# Substitutions in a minibinder against a Rhodobacterales protein

The target is a primase C-terminal 2 domain-containing protein from Rhodobacterales, and the sequence used may be a single domain of it.

Target sequence: MTLGEVLTAARNSGNGIQDWLAPAEPEIWAALGEAAEAEGLDHATYARLAVADFSNRAPEEDWATMMSRIRDAQDPGQACLLSMITWRMANGDGKCGHSH

Starting binder, 93 residues: EDEEEIVEEIVELAEEKMDEILEEFEETFPGKPGDEDEALEAALDVITKFAEVLADLLAPVDPIGSPRAVDRFRRDLARLFRDFMRRVLRYLR

Here is the predicted structure of the unmutated complex.
């Protein structure tokens, strides 16, 4: 099966990002929804922004941490996506935890 | 010495695999897809496939031995993955 066939099948299913996140950690799925809602986004758009922000802004140490998580994970792709999403929740607009 | 040669070989394999995945992705989606949700799902699928490749390449790293060689290896793969992500992200913009 080619990569193009895999991508076409995922498109036709219409469940991609939900299938990735919901079974792994229900608490993380809920936190993603809350973070997305606070910015006026749906969960898929928040995930896209997290991937973009991580790629553009994450320091080398956080990339190395993600590589270690991918290595140890049962589902490396899920671990990768979760790492970028949780990174944005911690380092995006909500990094400051106690003052304005 | 021999660890550095092993590291270089593994990084070259990762780069070759990255190029194969990107070529297939770009041939399948030569321009932007018409739907942002479709583009996001396609990008995430490609990211997961490359993450699986990296996991397989990282499995032998612990036997390499030298902490400094392992540290440089992880940085090289992280940089390669960053370049990969930037290529994929053009479908999210």
């Amino acid at each position: 099966m080619t990569l193009g066939e895999v991508l076409t099948a995922a498109r036709n299913s219409g469940n991609g990002i939900q299938d990735w996140l919901a079974p792994a950690e229900p608490e993380i799925w809920a936190a993603l929804g809350e973070a997305a809602e606070a910015e006026g986004l749906d969960h898929a758009t928040y995930a896209r922004l997290a991937v973009a922000d991580f790629s553009n802004r994450a320091p080398e140490e956080d990339w190395a941490t993600m590589m270690s998580r991918i290595r140890d994970a049962q589902d490396p792709g899920q671990a990768c996506l979760l790492s970028m999403i949780t990174w944005r929740m911690a380092n995006g607009d909500g990094k400051c935890g106690h003052s304005h | 010495e021999d660890e550095e040669e092993i590291v270089e070989e593994i990084v070259e394999l990762a780069e070759e695999k990255m190029d194969e995945i990107l070529e297939e992705f770009e041939e399948t989606f030569p321009g932007k897809p018409g739907d942002e949700d479709e583009a996001l799902e396609a990008a995430l699928d490609v990211i997961t496939k490359f993450a699986e490749v990296l996991a397989d390449l990282l499995a032998p790293v612990d036997p390499i031995g030298s902490p400094r060689a392992v540290d440089r290896f992880r940085r090289d793969l992280a940089r390669l993955f960053r370049d990969f992500m930037r290529r994929v992200l053009r479908y999210l913009r």

The site is mostly helical, with nonpolar target residues such as L3, W63, M67 and P76 alongside the charged R11, R48 and R71. The starting binder meets it mainly through helices 2 and 3. All structures here are computer predictions, and every outcome is calculated from the modelled interface rather than measured.

## Mutant 1: T48N, E52N

T48N with E52N is expected to help greatly. The binder repositions, yet N48 keeps threonine's contacts with target W20 and G77, and N52 stays against target P76. Binder E52 sat near target D75, so a neutral amide plausibly relieves repulsion, though neither substitution is tested alone. This mutant becomes the current lead.

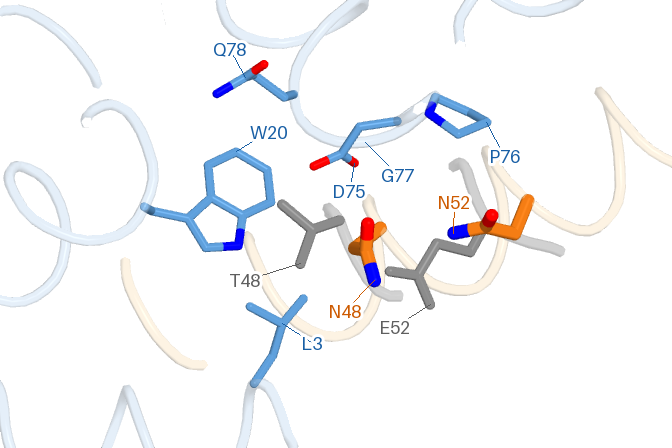
T48N and E52N near target W20, D75, P76 and G77, with old side chains gray, new ones orange and target residues blue. These views use one predicted model apiece and draw its polar contacts as dashes; the text goes by what most predictions agree on, which may be fewer bonds.

## Mutant 2: A42K, L44F

This pair is expected to hurt. Binder position 42 has no consistent target contact with either side chain. At position 44, phenylalanine keeps target L81 but trades W20 for V51, while binder L54 loses target I70. The ring may fit less well than leucine. The lead is unchanged.

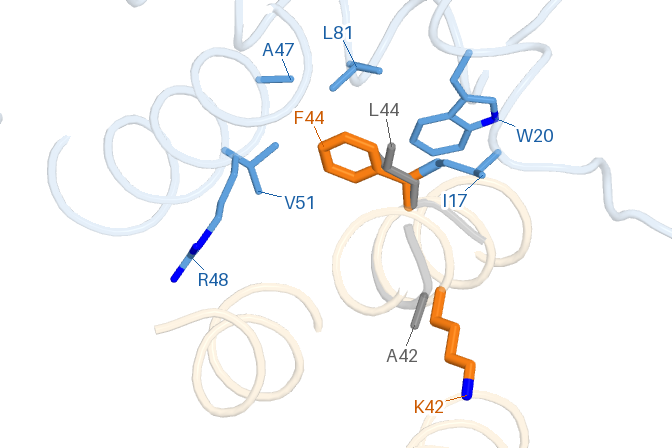
L44F and A42K with target W20, V51 and L81, the old binder overlaid on the new pose.

## Mutant 3: E36D, R74E

E36D and R74E together are expected to hurt. Binder D36 forms a salt bridge with target R48, which glutamate only grazed. Binder E74 keeps the hydrogen bond to target S68 and turns repulsion from R71 into a salt bridge. However, the binder moves and its D62 loses its own bridge to R71. The new charge pairs may not repay that rearrangement, and both substitutions are dropped.

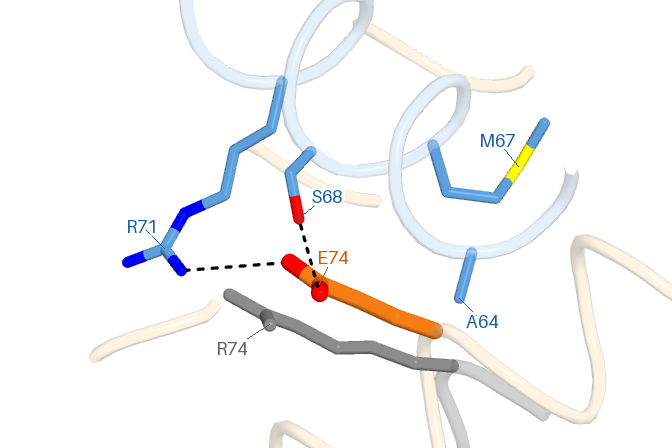
R74E beside target S68 and R71.

## Mutant 4: E38R, R86V

These substitutions are expected to hurt badly. In the lead, binder E38 only brushes target L7, and binder R86 brushes target S55. The mutant cannot be placed reliably on the target, and such marginal contacts do not explain why. It is set aside.

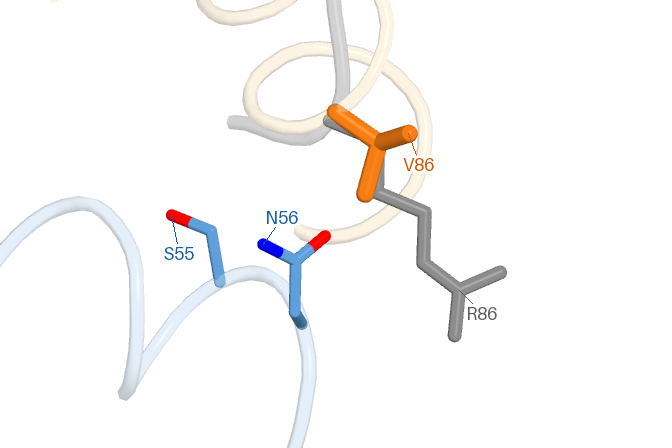
R86V near target S55 and N56.

## Mutant 5: V61Q, L89V

V61Q plus L89V is expected to help. Loop position 61 stays off the target. In helix 3, valine keeps leucine's contacts with target A52 and S55 and adds V51, while binder L92 gains target R48. A shorter side chain may let this end of the helix settle closer, although binder D62 loses its salt bridge to target R71. Both substitutions enter the current lead.

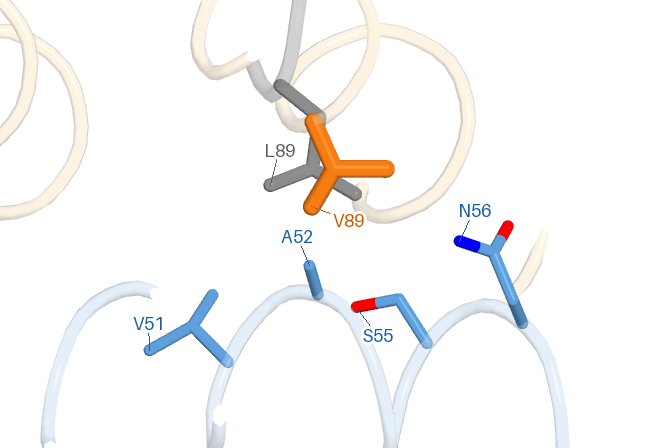
L89V against target V51, A52 and S55.

## Mutant 6: A51S, Y91A

The combination is expected to hurt. Binder S51 touches target P76 as alanine did, with no hydrogen bond to the target, and position 91 has no lasting contact before or after. Binder R82 gains a salt bridge to target E60, but binder A55 and L92 lose target I70 and R48, respectively. That lost packing may be the cost. The lead stands.

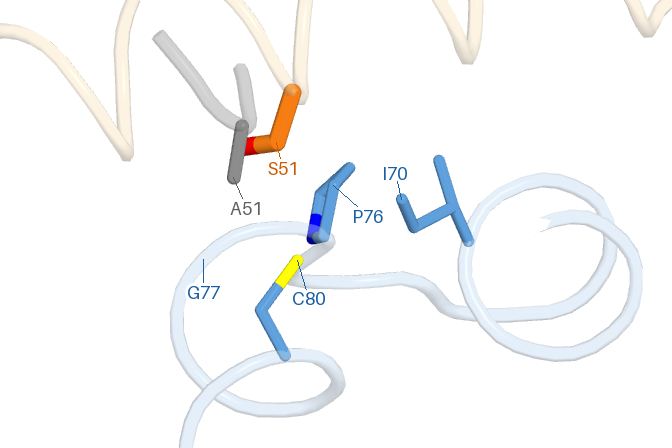
A51S near target I70, P76 and G77.

## Mutant 7: R74Q, R82V

A large penalty is expected from R74Q with R82V. Glutamine removes a positive charge near target R71 but scarcely reaches it. Binder V82 still meets target W63, yet binder A78 loses that tryptophan and binder A55 loses target I70. Arginine's long chain may support packing around W63 better than valine, though the substitutions are not separated. Neither is kept.

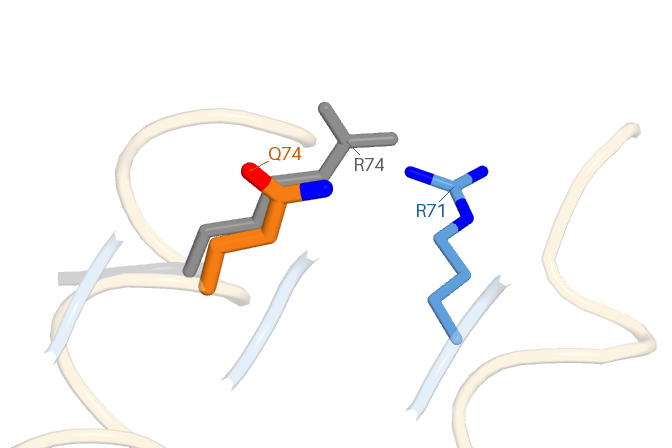
R74Q next to target R71.

## Mutant 8: K32V, R74K

This pair is expected to make little difference. Binder loop position 32 remains outside the interface, and lysine at 74 leaves a positive charge near target R71, just as arginine did. The interface chemistry is much the same, and the current lead is retained.

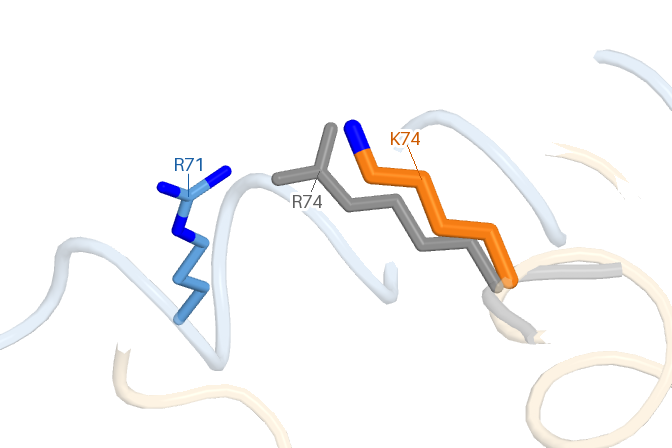
R74K next to target R71.

## Mutant 9: A39K, L40N, A51S

Together, these substitutions are expected to help. Binder K39 lies along target R48, which alanine did not reach, despite their matching charges. Binder N40 keeps leucine's contacts with target A44 and R48 and adds a hydrogen bond to the arginine. Binder S51 retains target P76, gains I70 and hydrogen-bonds to the backbone of G77. Binder I47 also gains target V51 and C80, although binder N48, N52 and A55 give up contacts.

A51S made no such hydrogen bond in mutant 6, so its value probably depends on the accompanying substitutions. All three carry forward into the current lead.

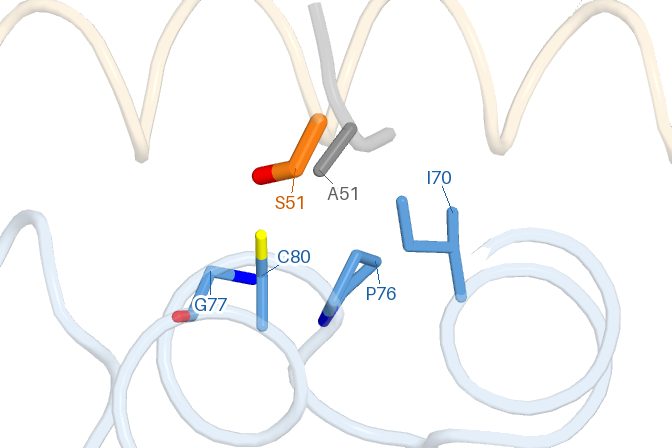
A51S with target I70, P76, G77 and C80.

## Mutant 10: L44A, F50L

L44A with F50L is expected to hurt severely. Binder L44 spans target L3, L7 and L81, whereas alanine falls short of L81, probably leaving a hydrophobic gap. Binder N40 and A43 also lose packing against target R48. Position 50 has no regular target contact either way, but could matter to the binder's fold. The pair is discarded.

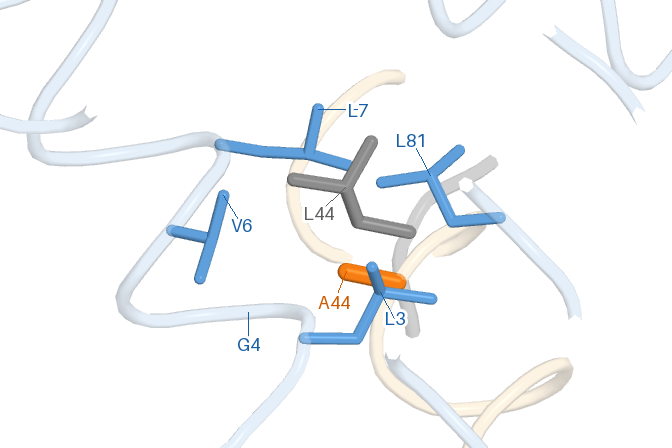
L44A among target L3, L7 and L81.

## Mutant 11: E41Y, F81M

This mutant is expected to hurt considerably. Tyrosine gives up binder E41's salt bridge with target R11 and instead meets target V6, A10 and G16. Methionine at binder position 81 keeps target W63 and M67 and adds M66, but loses phenylalanine's reach to I70 and C80. The binder sits differently, perhaps because both a charge anchor and a rigid ring are gone. The lead stays.

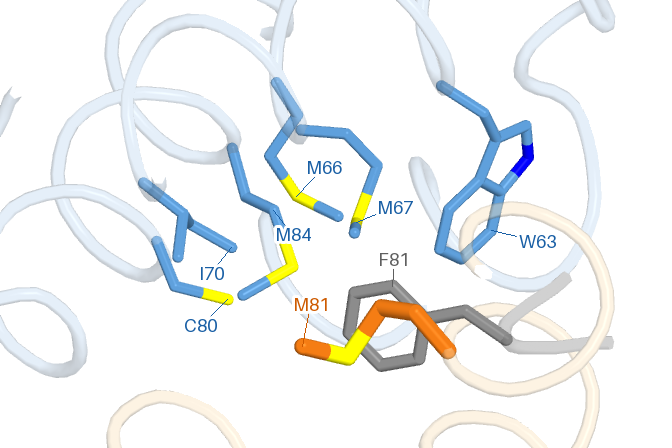
F81M among target W63, M66, M67, I70 and C80.

## Mutant 12: D37E, E38A

No appreciable effect is expected from D37E and E38A. Neither binder position holds a target contact before or after, which likely explains the tolerance. New contacts from binder I47 to target G77 and binder L77 to target M67 bring no clear benefit, so the lead is not replaced.

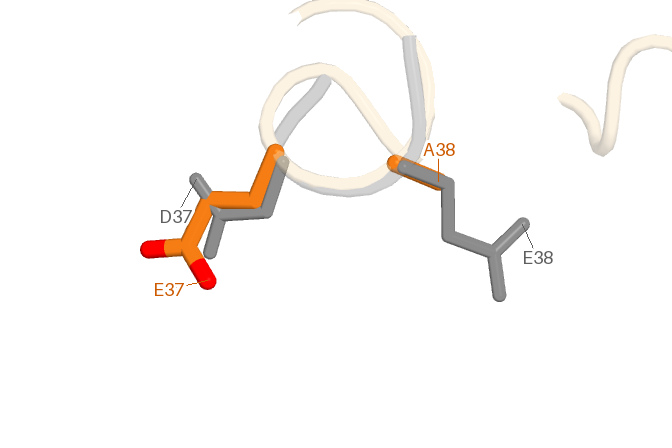
D37E and E38A, with no target residue near enough to draw.

## Mutant 13: N40F, S51Q

These larger side chains are expected to hurt a great deal. Binder F40 touches target R11 and R48 but cannot make asparagine's hydrogen bond. Binder Q51 leaves target I70, P76 and G77 and hydrogen-bonds to the backbone of target L3 instead. The binder is displaced, and its E36 loses a salt bridge to target R48. The added bulk may not fit the lead's arrangement, and neither change is adopted.

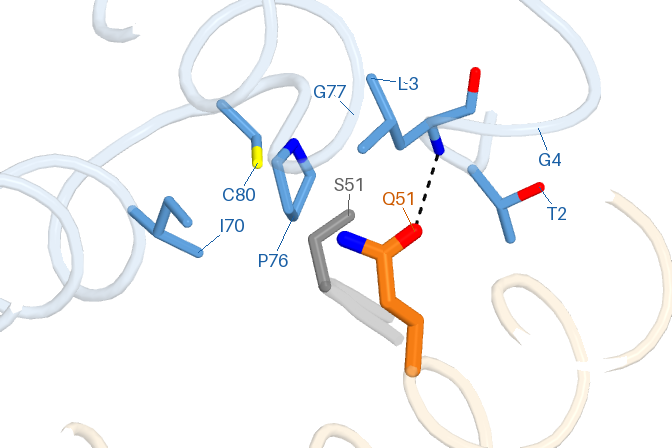
S51Q with target L3, I70, P76 and G77.

## Mutant 14: L44F, I47F

L44F combined with I47F is expected to hurt substantially. Binder F44 abandons target L3, L7 and L81 for A47 and R48. Binder F47 keeps target C80 and M84 but loses V51, and binder S51 loses its hydrogen bond to target G77. Rings a helical turn apart may crowd a surface suited to aliphatic side chains. The current lead remains.

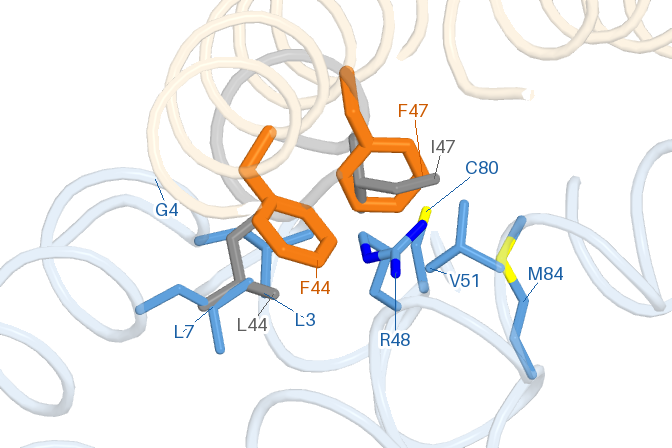
I47F and L44F near target L3, L7, R48, V51, C80 and M84.

## Mutant 15: E36R, R82D, L92A

The expectation for this set is that it hurts sharply. No trustworthy complex emerges, so only the old contacts offer clues. Binder E36 formed a salt bridge with target R48, which arginine would likely repel. Binder R82 rested against target W63, a poor partner for short, charged aspartate. Binder L92 hydrogen-bonded to target R48 through its backbone, which alanine could in principle still do. None carries forward.

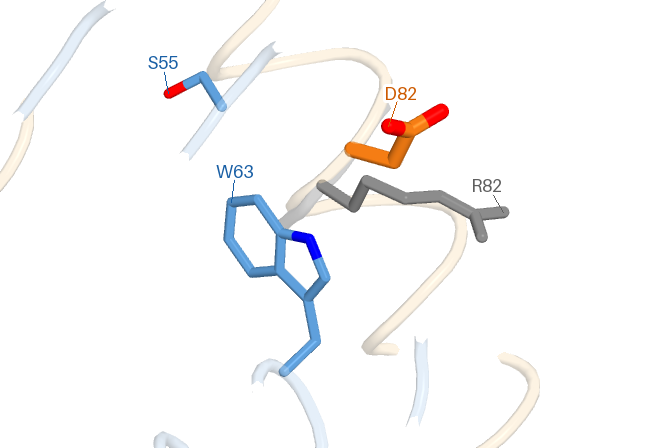
R82D near target S55 and W63, with the variant overlaid on the earlier pose.

## Mutant 16: S51E, F81M, V89A

S51E, F81M and V89A are expected to hurt heavily. The mutant's placement is too uncertain to assign contacts. Glutamate would put a longer, charged group where binder S51 meets target I70, P76 and G77. Methionine removes the ring lying against target W63, M67, I70 and C80, and alanine trims the side chain touching target A52 and N56. Any of these could contribute, and the lead is kept.

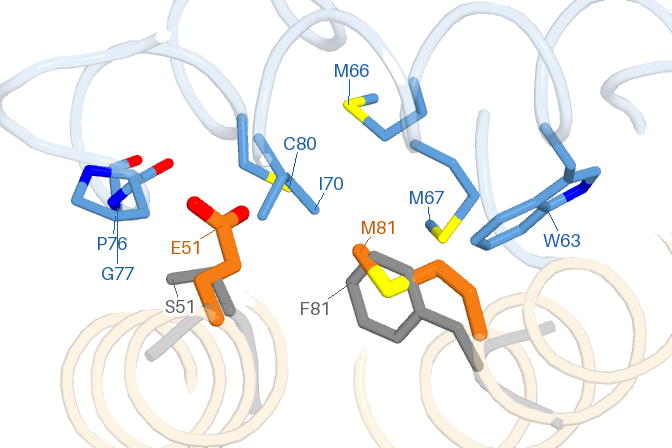
S51E and F81M near target W63, M67, I70, P76 and G77, with the variant overlaid on the earlier pose.

## What this target wants from a binder

The best design is mutant 9, which carries A39K, L40N, T48N, A51S, E52N, V61Q and L89V. Its interface is confidently predicted and is expected to be much better than the starting one.

Final sequence: EDEEEIVEEIVELAEEKMDEILEEFEETFPGKPGDEDEKNEAALDVINKFSNVLADLLAPQDPIGSPRAVDRFRRDLARLFRDFMRRVVRYLR

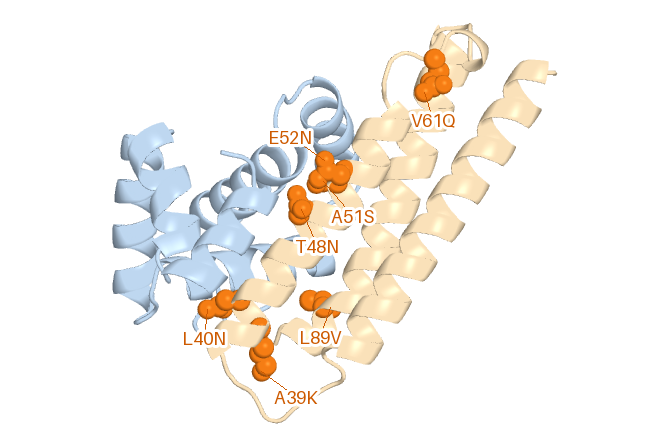
The final complex, with the target pale blue, the binder pale orange and side chains changed from the start as orange spheres.

Because substitutions came in groups, preferences at single positions are inferences. The predictions favor a hydrophobic center with closely matched sizes: binder L44 against target L3, L7 and L81, binder I47 against target V51, C80 and M84, and binder F81 against target W63, M67, I70 and C80. Binder L54 and L58 add cover over target M67 and I70, while compact binder V89 suits target A52.

Around that center, they favor acidic binder E36 and E41 opposite target R48 and R11, with binder N40 hydrogen-bonding to R48. Binder position 51 appears to need a small side chain, ideally one that reaches the backbone of target G77. Neutral amides suit binder positions 48 and 52, and long basic side chains are retained at 74 and 82.

The predictions argue against rings at binder positions 40, 44 and 47, alanine at 44, methionine at 81, long side chains at 51 and short ones at 82. They also caution against an acid near target D75, and against new salt bridges that come at the cost of existing packing.